# Side-chain changes in a minibinder against a UBN2_3 domain-containing protein

Target, from the UBN2_3 domain-containing protein of *Cephalotus follicularis*: MKNYFLWEFAFRMYVMGKELWGIVDGTLAEPEDATSGGYIKWHTQNAKVVSWMLSTVESHIDVNLRPYKTASAMRTYLKEVFFQDNEARQFQLENEIAEFQQGDRSVQEYCSAFMALWQKYSSLVY

Starting design, a 68-residue minibinder: SEELKTLKRLLSKMKKLFKKTLKQAKKNAKSEENIEIVKDFQETMEAKISEKQTFLDEIEAAEEALAQ

Structure prediction before any mutation:
Amino acid sequence: MKNYFLWEFAFRMYVMGKELWGIVDGTLAEPEDATSGGYIKWHTQNAKVVSWMLSTVESHIDVNLRPYKTASAMRTYLKEVFFQDNEARQFQLENEIAEFQQGDRSVQEYCSAFMALWQKYSSLVY
Amino acid sequence: SEELKTLKRLLSKMKKLFKKTLKQAKKNAKSEENIEIVKDFQETMEAKISEKQTFLDEIEAAEEALAQ
Repeated sequence: MKNYFLWEFAFRMYVMGKELWGIVDGTLAEPEDATSGGYIKWHTQNAKVVSWMLSTVESHIDVNLRPYKTASAMRTYLKEVFFQDNEARQFQLENEIAEFQQGDRSVQEYCSAFMALWQKYSSLVY
Repeated sequence: SEELKTLKRLLSKMKKLFKKTLKQAKKNAKSEENIEIVKDFQETMEAKISEKQTFLDEIEAAEEALAQ
């Protein structure tokens, strides 16, 4: 997934617009068993969110999500895999910003080096 | 979100670095060619930074609207 931030934002907005984010963040709890009230409704809602999530991710990511049965578990997997990559990139970028100096670069090389650093930032946002 | 807060903080750092970079590049640009390079750099980067700031502000507004 090239841009986890944009995907996560769009996914969250859509699911919140359907009033189903509680399925994802766990505030609308899964019923304990099939005899509990709301069991079918909850699982129907979970299936809708899962289906939508699988339709928006890249196909190689879709395959990795299939062992999970709930939208919450799938979201936790995506956070673990892709959020840690973003944190590492953010940390590396922060260090590069702190160390950025002209040194012995020409004016042209200095401007180009800043633009390259900007591209790294821009790739975090899109 | 915490990710959005981090991206906004990093944008602020990039803006400060841009101002420093631009000031130093202008000081060191002596030739007509280098002066034009710095002018193009400034125009390009100001546009890119403004676009990204607007984008993050719009995302923040959307997140705040749904948090109510």

The site was mostly helical and hydrophobic. It centred on target Phe114, Trp118 and Tyr121, between a patch around Phe5, Phe9 and Met13 and a more polar region around Gln102. The binder covered it with two helices. All structures and outcomes were computed, and none was confirmed by experiment.

## Trial 1

Methionine in place of Phe18 and histidine in place of Lys20, both in binder helix 1, were predicted to leave stability about the same. Methionine kept the contact with target Phe114, suggesting that a ring was unnecessary. Position 20 remained peripheral, grazing target Tyr110 instead of Gln101.

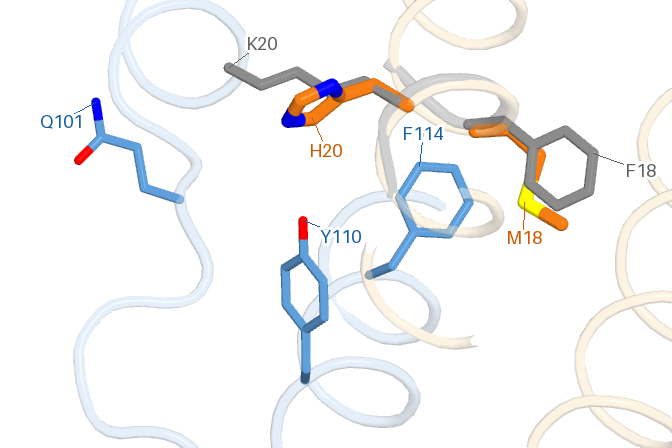
Methionine in place of Phe18 and histidine in place of Lys20 (old side chains gray, new orange), with target Gln101, Tyr110 and Phe114 (blue). In every panel, a dashed line is a polar contact in that particular model; the text follows the consensus of the predictions, so the two can differ.

## Trial 2

Leucine in place of Ile37, in helix 2, made little predicted difference. It added target Cys111 to the existing Gln108 contact, but contacts were lost elsewhere, including the hydrogen bond from binder Gln24 to target Gln102.

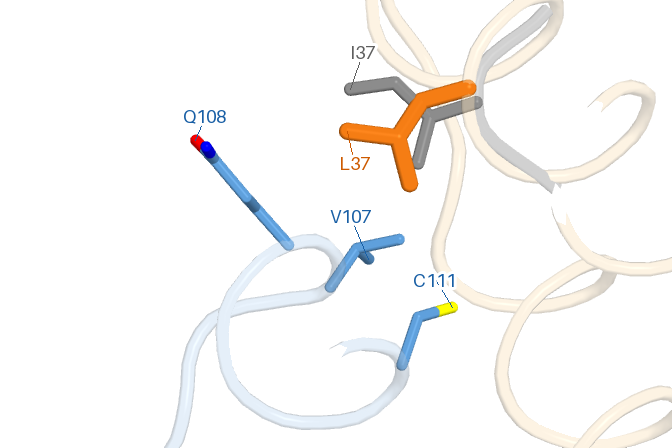
Leucine in place of Ile37, with target Val107, Gln108 and Cys111.

## Trial 3

With threonine in place of Ile49 and leucine in place of Phe55, predicted stability held steady. Threonine still met target Trp118, whereas leucine lost target Leu6 and only brushed Val125. These helix 2 positions apparently tolerated smaller side chains.

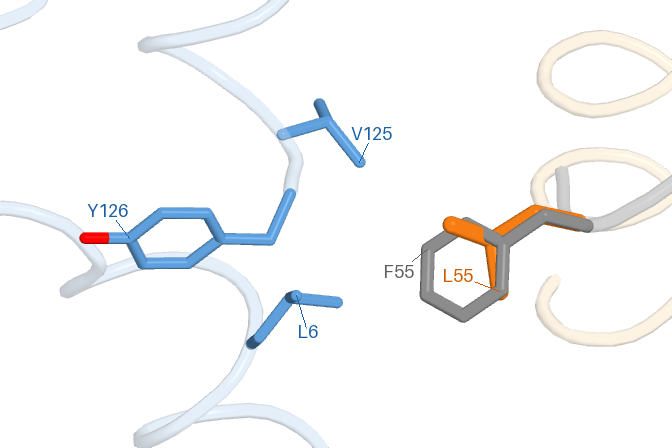
Leucine in place of Phe55, with target Leu6, Val125 and Tyr126.

## Trial 4

Phenylalanine in place of Leu17 and threonine in place of Phe41 were predicted to destabilize the complex. On helix 1, the new ring kept target Ile97, Phe100 and Phe114 and added Gln101 and Leu117. On helix 2, threonine retained target Cys111 but lost Phe114 and Met115. Uncovering that hydrophobic surface was a plausible cause, although neither mutation was tested alone.

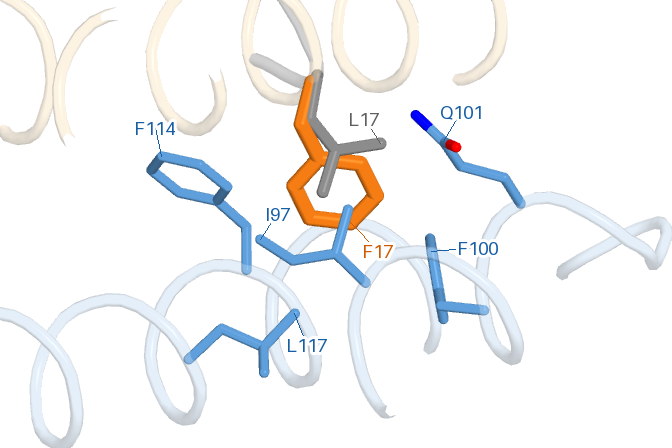
Phenylalanine in place of Leu17, with target Ile97, Phe100, Gln101, Phe114 and Leu117.

## Trial 5

Tyrosine in place of Phe41 was predicted to be neutral. Like phenylalanine, it lay against target Cys111, Phe114 and Met115, so the ring seemed to do the same work with or without a hydroxyl.

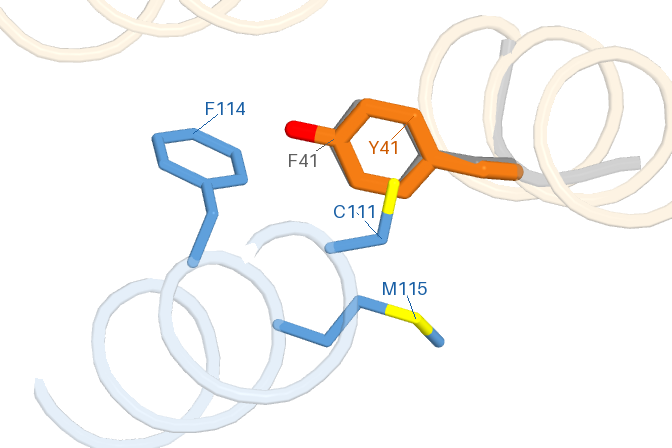
Tyrosine in place of Phe41, with target Cys111, Phe114 and Met115.

## Trial 6

Leucine in place of Met45 left predicted stability essentially unchanged. Both side chains reached from helix 2 to target Phe114, Met115 and Trp118, suggesting that either medium-sized hydrophobic residue suited this central patch.

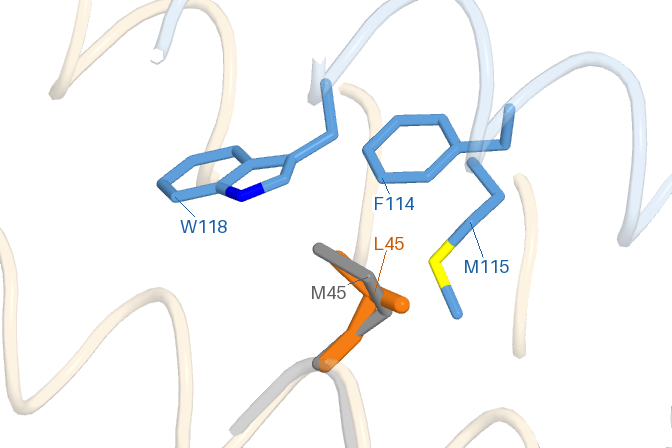
Leucine in place of Met45, with target Phe114, Met115 and Trp118.

## Trial 7

Isoleucine in place of Asn28, late in helix 1, was predicted neither to stabilize nor to destabilize the complex. A hydrogen bond to target Gln102 gave way to nonpolar contact with Val107, perhaps an even trade.

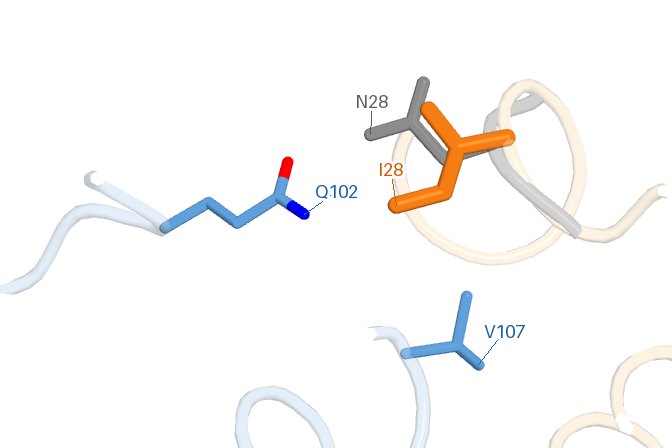
Isoleucine in place of Asn28, with target Gln102 and Val107.

## Trial 8

Lysine in place of Arg9 and phenylalanine in place of Ile49 had no clear predicted effect. Position 9 lost its salt bridge to target Glu94, while position 49 now reached target Phe114 as well as Trp118. The changes may have cancelled, or each may have mattered little. The starting sequence remained the best design so far.

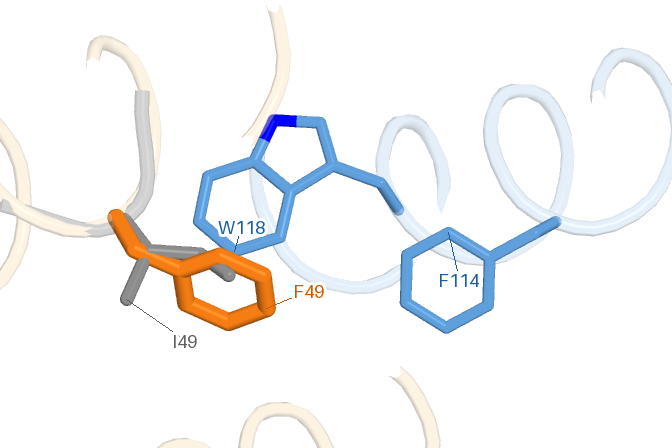
Phenylalanine in place of Ile49, with target Phe114 and Trp118.

## Trial 9

Methionine in place of Lys52, in helix 2, was predicted to stabilize the complex. Lysine had rested against target Trp118, Ser122 and Val125 and hydrogen-bonded to Ser122. Methionine gave up that bond but kept those neighbours and added Tyr121 and Tyr126. Nearby, binder Phe55 gained target Tyr126, and binder Leu56 lost target Val125. An uncharged side chain probably suited these largely aromatic surroundings because it avoided the cost of partly burying a charge. The mutation was carried forward.

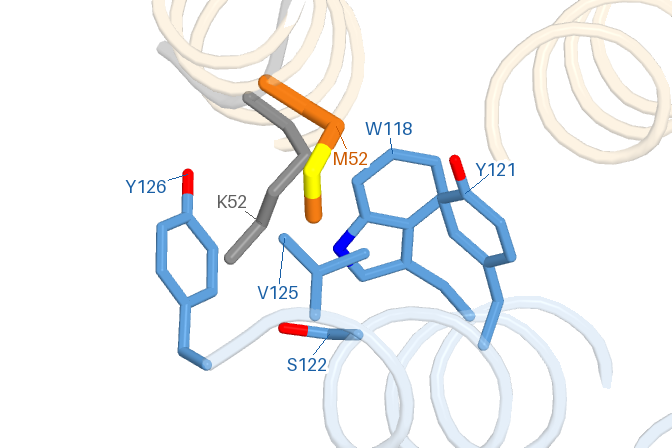
Methionine in place of Lys52, with target Trp118, Tyr121, Ser122, Val125 and Tyr126.

## Trial 10

Leucine in place of Met52 roughly matched the best design so far in predicted stability. It touched the same target residues, suggesting that hydrophobic character mattered more here than methionine's sulfur or flexibility. Methionine stayed.

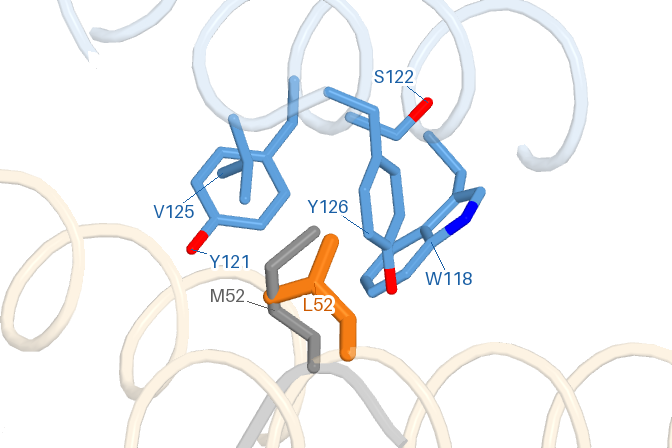
Leucine in place of Met52, with target Trp118, Tyr121, Ser122, Val125 and Tyr126.

## Trial 11

Together, leucine in place of Ile59 and methionine in place of Leu66, late in helix 2, were predicted to stabilize the complex. Position 59 kept target Phe5 and Phe9, while the longer methionine extended beyond target Met13 and Met16 to Gly17. Binder Leu56 regained target Val125, and binder Thr6 lost target Gln90. A closer fit to this nonpolar patch may explain the gain, but neither mutation could be credited alone. Both were carried forward.

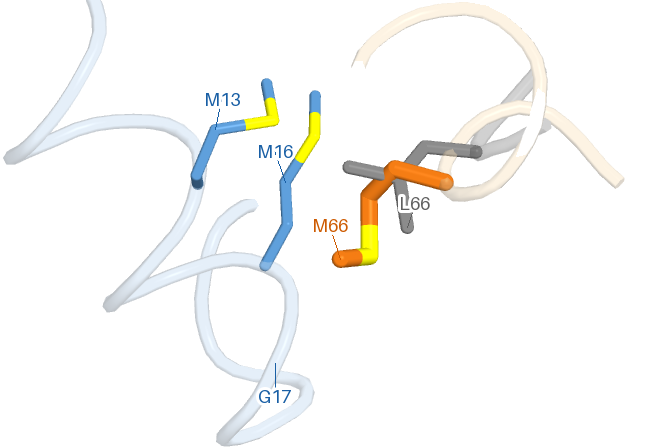
Methionine in place of Leu66, with target Met13, Met16 and Gly17.

## Trial 12

Isoleucine in place of Thr44, in helix 2, brought no appreciable predicted change. It settled against target Met115, which threonine had only grazed. Binder Phe41 and Met45 already covered that residue, possibly leaving little to gain.

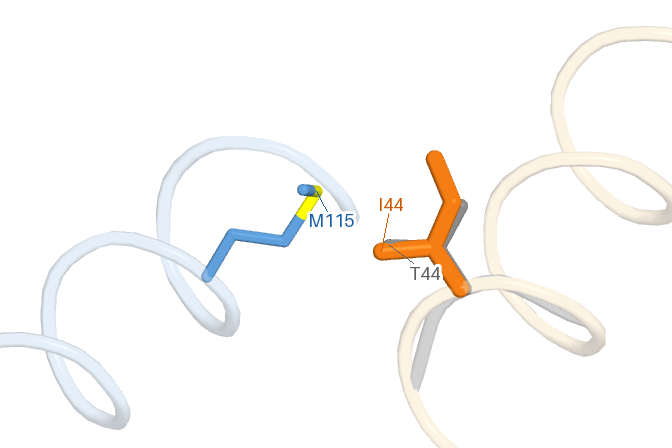
Isoleucine in place of Thr44, with target Met115.

## Trial 13

Threonine in place of Leu7, combined with tyrosine in place of Leu59, was predicted to destabilize the complex. On helix 1, threonine touched target Tyr121 and kept the backbone hydrogen bond to it, but lost Phe5, Leu124 and Val125. Tyrosine kept target Phe5 and Phe9 and added a hydrogen bond to Glu8, while binder Glu63 lost target Phe9 and its salt bridge to Arg12. Reduced hydrophobic contact, disturbance by the bulky tyrosine, or both could have been responsible.

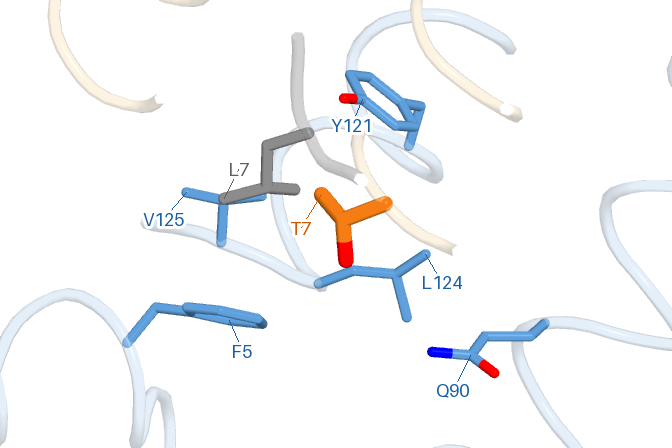
Threonine in place of Leu7, with target Phe5, Tyr121, Leu124 and Val125.

## Trial 14

With glutamine in place of Leu10 and tryptophan in place of Phe18, the complex was predicted to be about as stable as before. Glutamine kept target Tyr121 and replaced packing against Gln90 and Glu94 with hydrogen bonds, which may only have repaid the cost of shedding water. Tryptophan, like phenylalanine, met only target Phe114.

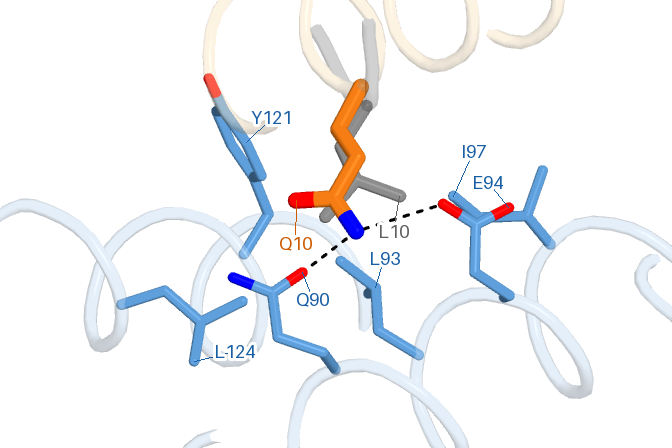
Glutamine in place of Leu10, with target Gln90, Glu94 and Tyr121.

## Trial 15

Methionine in place of Ile37 was neutral in the prediction. It added target Val107 and Cys111 to Gln108, while binder Asn34 lost target Val107. As with leucine here, wider contact brought no evident benefit.

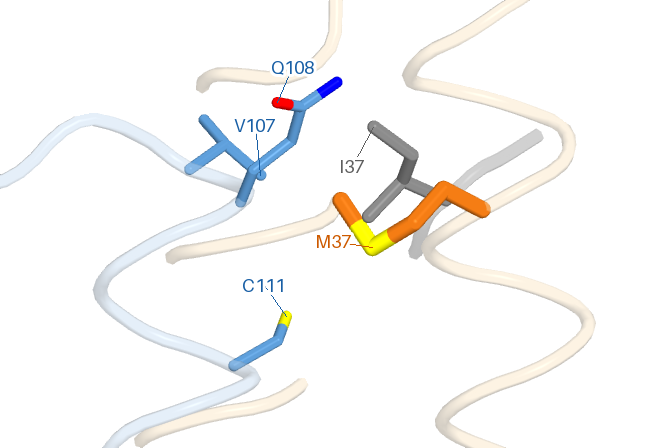
Methionine in place of Ile37, with target Val107, Gln108 and Cys111.

## Trial 16

Isoleucine in place of Leu10 scarcely altered predicted stability. It kept target Gln90, Glu94 and Tyr121, although binder Leu56 lost target Val125. This partly polar spot seemed to accept varied side chains.

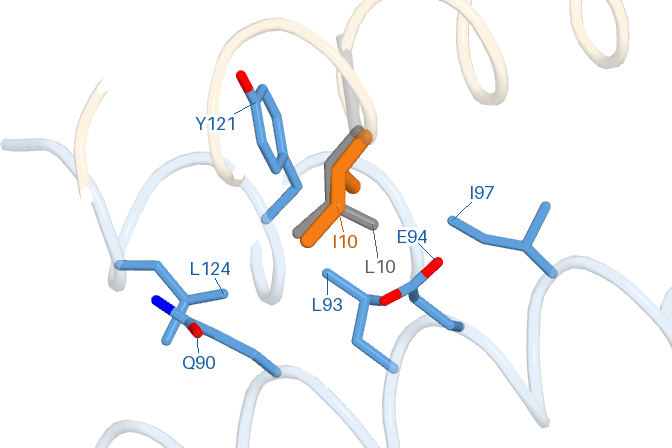
Isoleucine in place of Leu10, with target Gln90, Glu94 and Tyr121.

## Final design

The best design overall carried methionine in place of Lys52, leucine in place of Ile59 and methionine in place of Leu66: SEELKTLKRLLSKMKKLFKKTLKQAKKNAKSEENIEIVKDFQETMEAKISEMQTFLDELEAAEEAMAQ

Its complex was predicted to be far more stable than the starting one, and its interface was modelled with confidence.

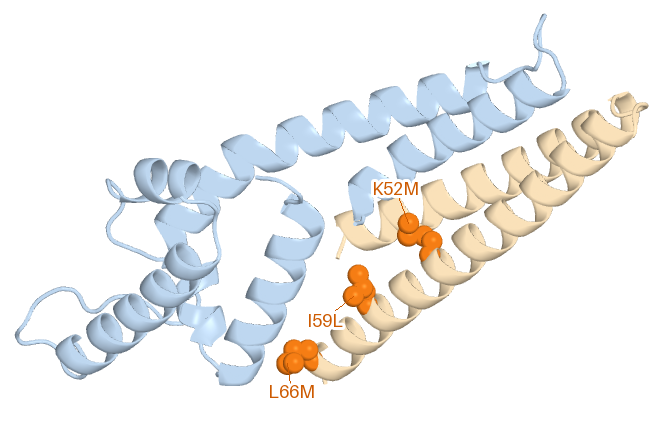
The final complex, with the target pale blue, the binder pale orange and side chains that differ from the start as orange spheres.

## What the target wants from a binder

The predictions favored a continuous hydrophobic face. Binder Met14, Leu17, Phe41 and Met45 surrounded target Phe114, while binder Leu7 covered target Phe5, Leu124 and Val125. Gains came from methionine at binder position 52, where leucine served about as well, and from pairing Leu59 with Met66. Position 41 accepted phenylalanine or tyrosine, and position 45 methionine or leucine. Salt bridges from binder Arg9, Lys13 and Glu63 bordered this face.

The predictions disfavored lysine at position 52, as well as the combinations that put threonine at position 7 or 41 alongside a new aromatic residue at 59 or 17, respectively. Extra contact at positions 37 and 44 offered no clear advantage.